# Antibody variants against an archaeal Roadblock/LAMTOR2 protein

The target is an archaeal Roadblock/LAMTOR2 domain-containing protein.

Target sequence (residues written without a prefix): METKSEKLLSELKKLANVGGIEGSAVVARNGLIIASDLPRDVDERRLGAMSATMMGAVETAAITLNKGTIKRVTAEIEKAILVAMGAGKKAVLVVSASPDANLGMLMVEMEERVKNIMEILGV

Starting antibody Fv (heavy chain H: and light chain L:, each numbered sequentially): VH: EVQLVQSGAEVKKPGSSVKVSCKASGYTKYQLESSWVRQAPGQGLEWMGVILLGFGTTNYAQKFQGRVTITADESTSTAYMELSSLRSEDTAVYYCARDNGEIELGYGYWGQGTLVTVSS VL: NFMLTQPHSVSESPGKTVTISCTRSSGNILSASVQWYQQRPGSAPTTVIYEYDKRPSGVPDRFSGSIDSSSNSASLTISGLKTEDEADYYCQSEDLLLKVAVFGGGTKLTVL

All structures and binding outcomes here are computer predictions rather than measurements.

## CDR-H2 and the target's N-terminal helix

H:G54 only grazes the target's S5. What does H:G54D do?

Result: Predicted affinity rises, and this variant becomes the best design so far. The aspartate lies against K4 and forms a salt bridge with it, while H:Y30 gains contact with L121. Pairing with the lysine's positive charge is the likely benefit.

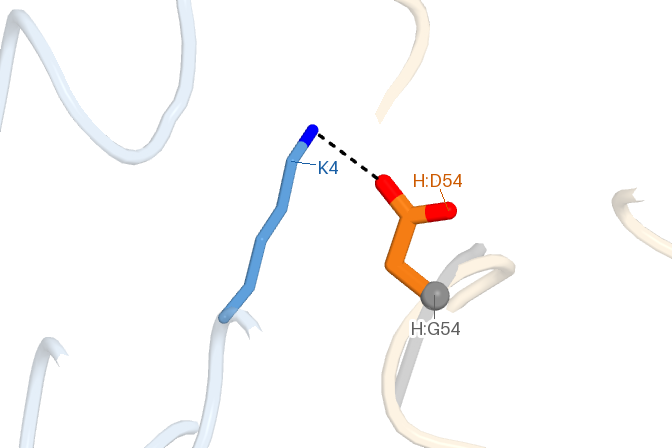
H:G54D is shown beside K4, with the old side chain in gray, the new one in orange and the target in blue. Throughout, dashed lines are the polar contacts of just the one model drawn; the text counts only contacts that most of the models share.

H:L52 rests on the hydrophobic L32 and I34. How does H:L52F fare?

Result: The calculation strongly disfavors it, so leucine stays. The variant cannot be placed reliably, leaving its contacts unknown. A rigid ring may be too bulky for this space.

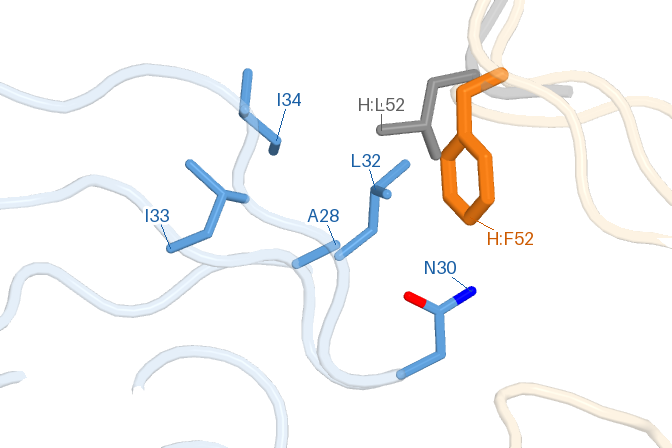
H:L52F is shown with target residues A28, N30, L32, I33 and I34.

H:D54 touches K4 and pairs with its charge. What follows from H:D54Q?

Result: The variant ranks far lower, and aspartate is retained. Glutamine still touches K4 and hydrogen-bonds to it, but the salt bridge is gone and H:Y30 loses L121. A neutral hydrogen bond seems a poor substitute for the charge pair.

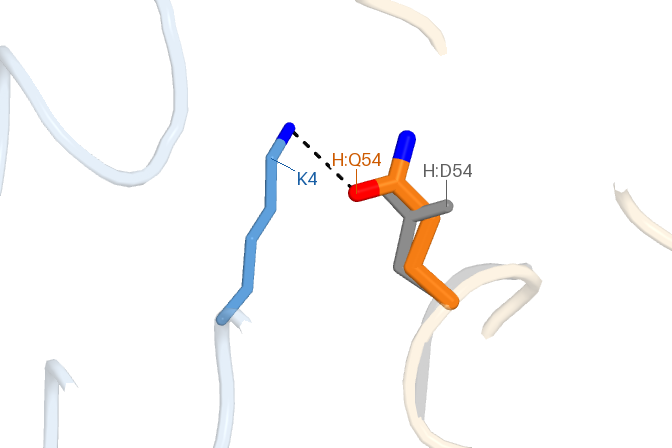
H:D54Q is shown beside the target's K4.

H:F55 sits against K4, S5, L8, I34 and L121. What happens with H:F55I?

Result: Predicted affinity falls, and the edit is dropped. Isoleucine reaches only I34, and H:Y30 loses L121. Although hydrophobic, the smaller, branched side chain apparently cannot span the surface that the ring covers.

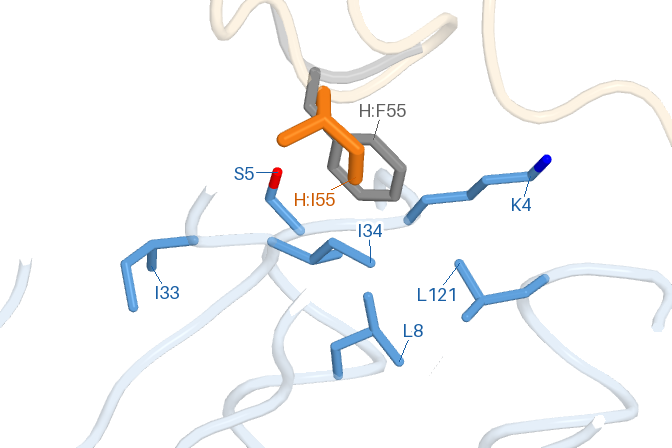
H:F55I appears among target residues K4, S5, L8, I34 and L121.

What if H:F55N puts an amide in place of that ring, between the N-terminal helix, I34 and L121?

Result: This is computed to be highly unfavorable, so phenylalanine remains. The modelled placement is too uncertain to assign contacts. A small polar group is probably ill suited to this largely hydrophobic patch.

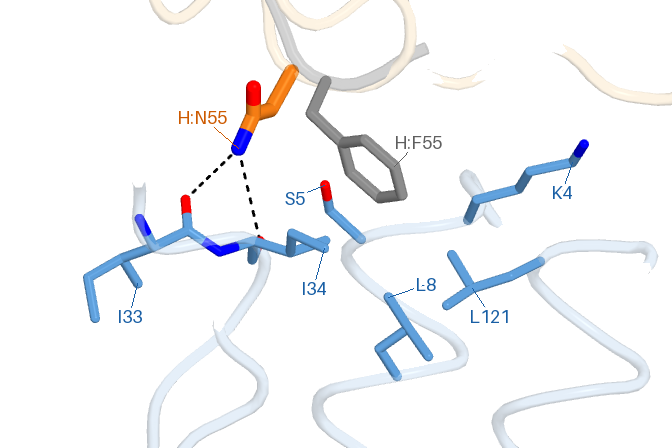
H:F55N appears among target residues K4, S5, L8, I34 and L121.

## Heavy-chain contacts with K90, L32 and the target's C-terminus

In CDR-H3, H:D99 lies against K90. How does H:D99N compare?

Result: It ranks lower than the best design so far and is set aside. Asparagine makes only marginal contact with K90. Since the side chains are similar in size, the lost attraction to lysine is the likely cause.

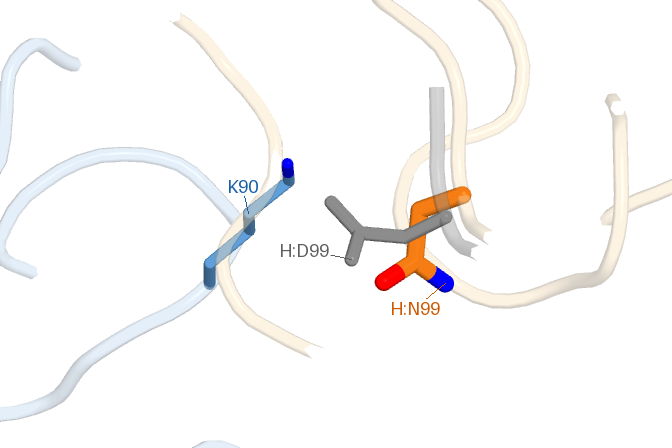
H:D99N is shown beside the target's K90.

H:L52 contacts L32 and I34. What is the effect of H:L52T?

Result: The calculation disfavors it, and leucine stays. Threonine keeps L32 but loses I34. Elsewhere, H:T57 gains contact with L32 and a hydrogen bond to the I33 backbone, L:K99 reaches A49, and L:L96 loses A52. Taken with H:L52F, this suggests that the site suits a medium-sized aliphatic side chain.

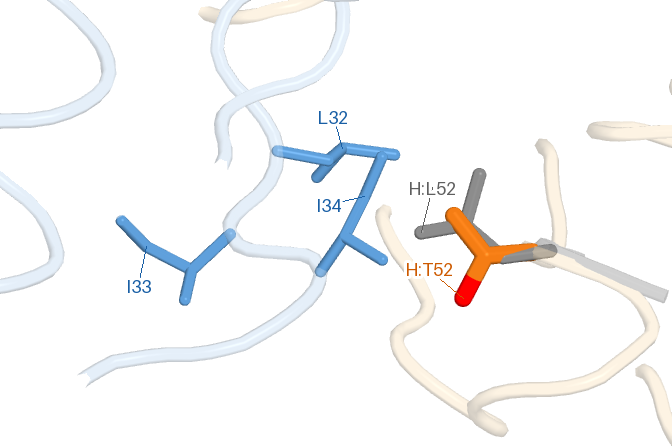
H:L52T is shown with target residues L32, I33 and I34.

H:N59 lightly brushes L32 and R45. What does H:N59M change?

Result: Predicted affinity falls, so asparagine is kept. Methionine makes fuller contact with L32, which does not explain the decline.

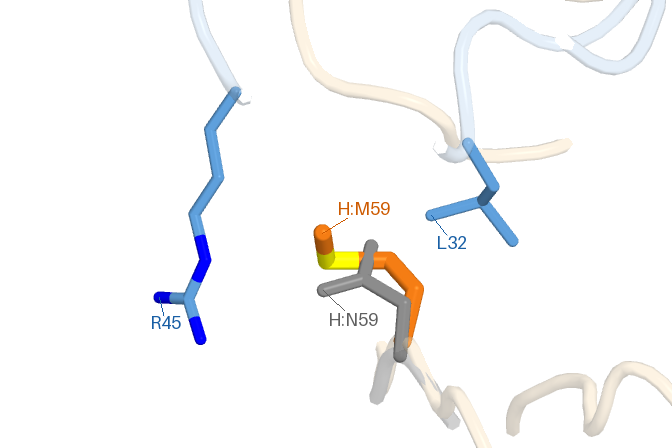
H:N59M is shown with the target's L32 and R45.

In CDR-H1, H:Y30 leans on L121 and G122. Where does H:Y30Q rank?

Result: It ranks about level with the best design so far, which keeps its tyrosine. Glutamine only skims G122, and L:L96 loses A52. The ring's contacts with the target's C-terminus appear to contribute little.

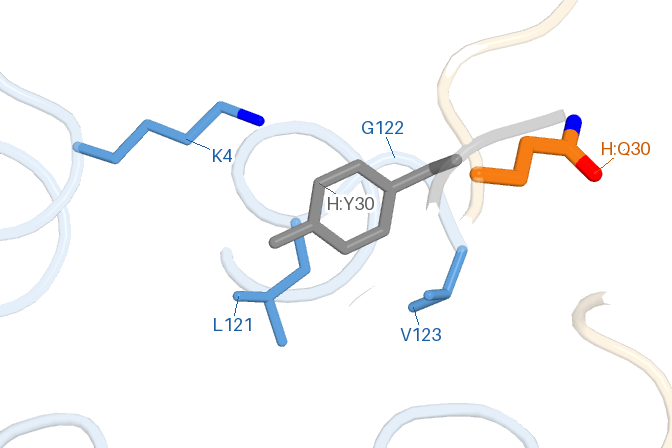
H:Y30Q appears with target residues K4, L121, G122 and V123.

## CDR-L3 and the helix carrying R45

L:K99 touches G31 and L32 and hydrogen-bonds to the R45 backbone, close to that arginine's positive charge. What does L:K99Q do?

Result: The calculation favors it, and the edit joins H:G54D in the best design so far. Glutamine keeps G31 and L32, lies against R45, and hydrogen-bonds to both R45 and the G31 backbone. H:T57 gains contact with L32 and a hydrogen bond to the I33 backbone, while L:L96 loses A52. The gain probably comes from replacing charge repulsion with a neutral group that bonds well here.

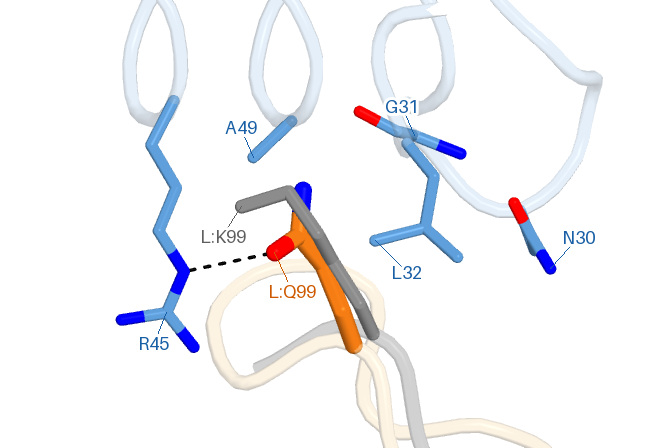
L:K99Q is shown with target residues G31, L32, R45 and A49.

L:L97 rests against M50. How does L:L97S fare?

Result: The variant ranks higher, so this edit is carried forward too. Serine gives up M50 and only grazes A49 and T53, while neighboring L:L96 regains A52. A smaller side chain may let the loop settle against the helix, though the serine's own contacts do not explain the gain.

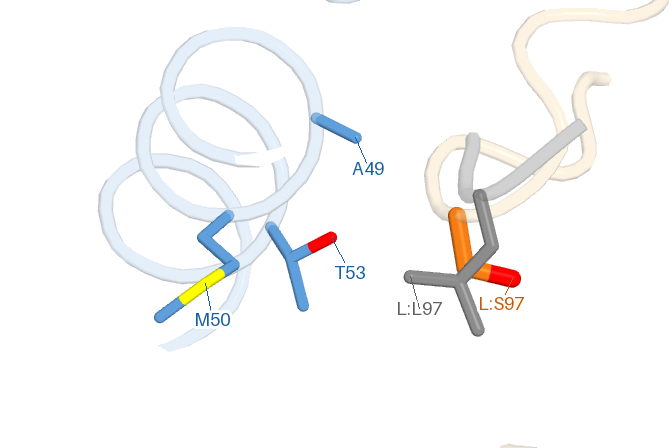
L:L97S is shown with target residues A49, M50 and T53.

## CDR-H2 and the light-chain loops

H:F55 still spans K4, S5, L8, I34 and L121. What comes of H:F55M, with its flexible hydrophobic side chain?

Result: Predicted affinity falls sharply, and the edit is dropped. Methionine retains only I34. In addition, H:Y30 loses L121, H:L52 loses a contact it had with A28, and H:T57 loses L32. The ring may both fill its own site and steady nearby residues.

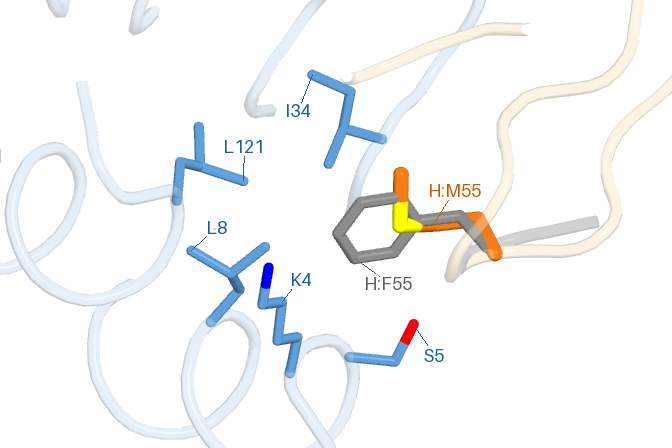
H:F55M appears among target residues K4, S5, L8, I34 and L121.

H:D54 holds its salt bridge to K4. What happens with H:D54Y?

Result: The edit is strongly disfavored by the calculation, and aspartate stays. Tyrosine lies against K4, and H:N59 gains contact with L32. Neither appears to make up for the missing charge, and the ring's bulk may add to the cost.

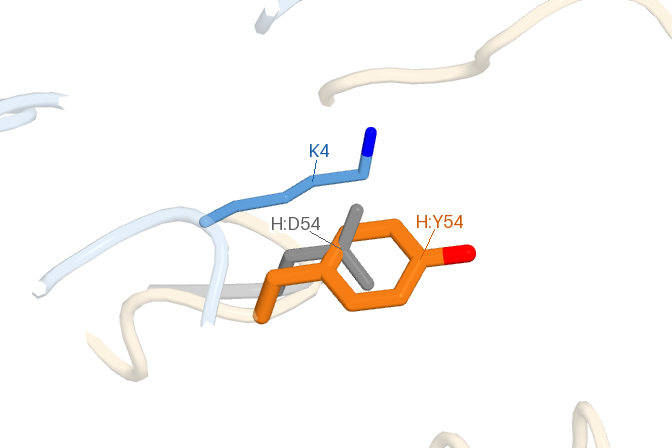
H:D54Y is shown beside the target's K4.

In CDR-L1, L:S31 is just within reach of G56 and T60. What is the effect of L:S31G?

Result: Predicted affinity is essentially unchanged, and serine is kept. Glycine makes the same faint contacts, suggesting that the serine side chain adds little.

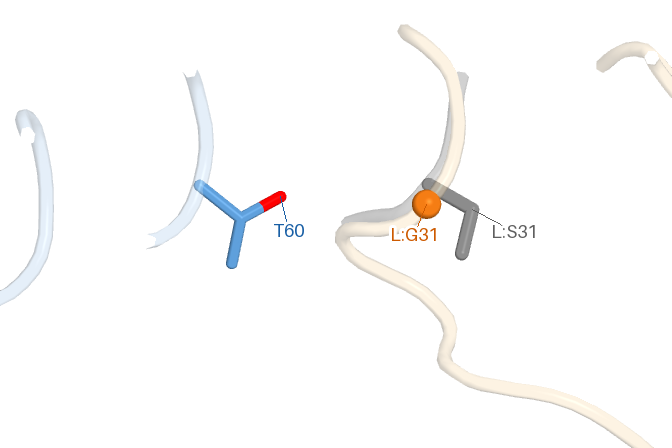
L:S31G is shown beside the target's T60.

H:F55 links the N-terminal helix with I34 and L121. How does another aromatic side chain compare, in H:F55H?

Result: This variant ranks far lower and is set aside. Histidine contacts only I34, and H:L52 loses A28. Aromatic character alone seems insufficient when the ring is smaller and more polar.

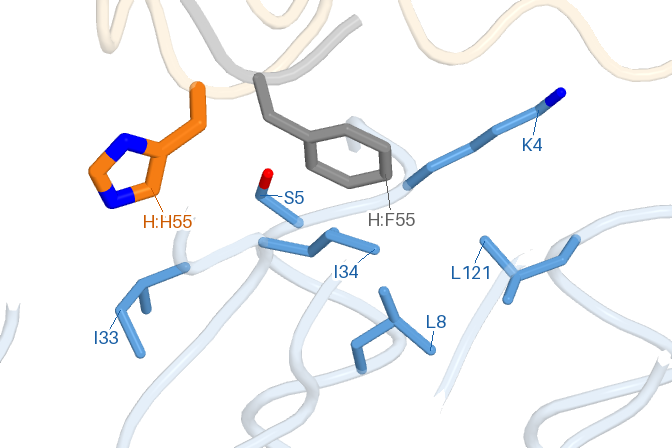
H:F55H appears among target residues K4, S5, L8, I34 and L121.

L:Q99 now touches G31, L32 and A49, with hydrogen bonds to R45 and the G31 backbone. What does L:Q99Y change?

Result: It is computed to be very unfavorable, so glutamine remains. Tyrosine contacts G31, L32, R45 and A49 and bonds to the R45 backbone, but lacks glutamine's hydrogen bonds. H:N59 gains L32, while H:L52 loses A28 and I34 and the H:T58 backbone loses a hydrogen bond to R45. The large ring probably disturbs the adjoining heavy-chain interface.

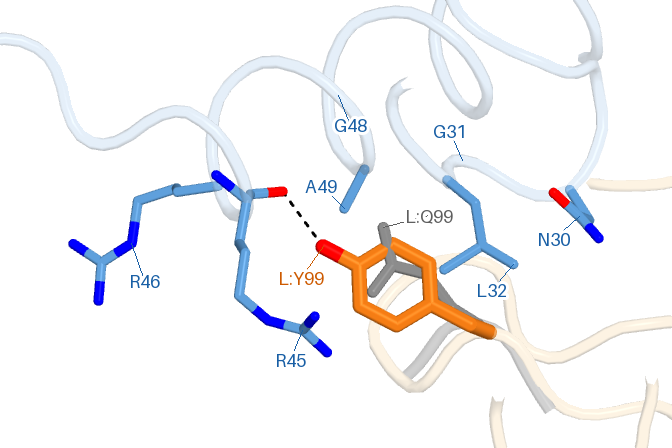
L:Q99Y is shown with target residues G31, L32, R45 and A49.

H:D54 pairs with K4. What about H:D54N, which keeps the shape and removes the charge?

Result: Predicted affinity falls, and aspartate is retained. Asparagine touches K4 without a salt bridge, and H:N59 gains contact with L32. This close comparison suggests that the negative charge itself matters.

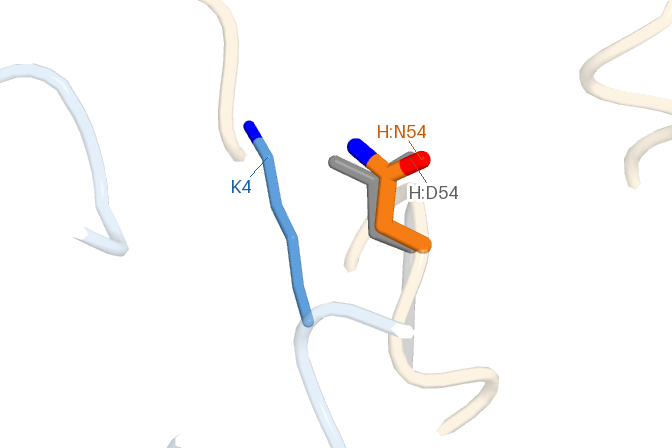
H:D54N is shown beside the target's K4.

## The interface as a whole

The best design overall carries H:G54D, L:K99Q and L:L97S. It ranks far higher than the starting antibody, and its interface is modelled with confidence.

Its sequence is: VH: EVQLVQSGAEVKKPGSSVKVSCKASGYTKYQLESSWVRQAPGQGLEWMGVILLDFGTTNYAQKFQGRVTITADESTSTAYMELSSLRSEDTAVYYCARDNGEIELGYGYWGQGTLVTVSS VL: NFMLTQPHSVSESPGKTVTISCTRSSGNILSASVQWYQQRPGSAPTTVIYEYDKRPSGVPDRFSGSIDSSSNSASLTISGLKTEDEADYYCQSEDLSLQVAVFGGGTKLTVL

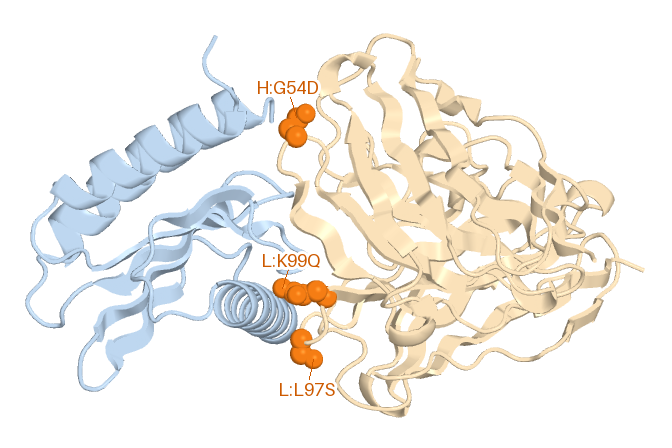
The whole complex is shown with the target in pale blue, the antibody in pale orange and the side chains that differ from the start as orange spheres.

The predictions favor a CDR-H2 that combines hydrophobic fit with a charge pair: phenylalanine at H:55 across the N-terminal helix, I34 and L121, leucine at H:52 against A28, L32 and I34, and aspartate at H:54 facing K4. They also prefer aspartate at H:99 beside K90, and asparagine over methionine at H:59. In CDR-L3, they favor a neutral, hydrogen-bonding glutamine at L:99 and a small serine over leucine at L:97. H:30 and L:31 tolerate the edits tried.

The calculations argue against neutralizing the aspartates that face target lysines, placing a positive charge at L:99 near R45, putting bulky rings at H:52 or L:99, and using smaller or more polar side chains at H:52 or H:55.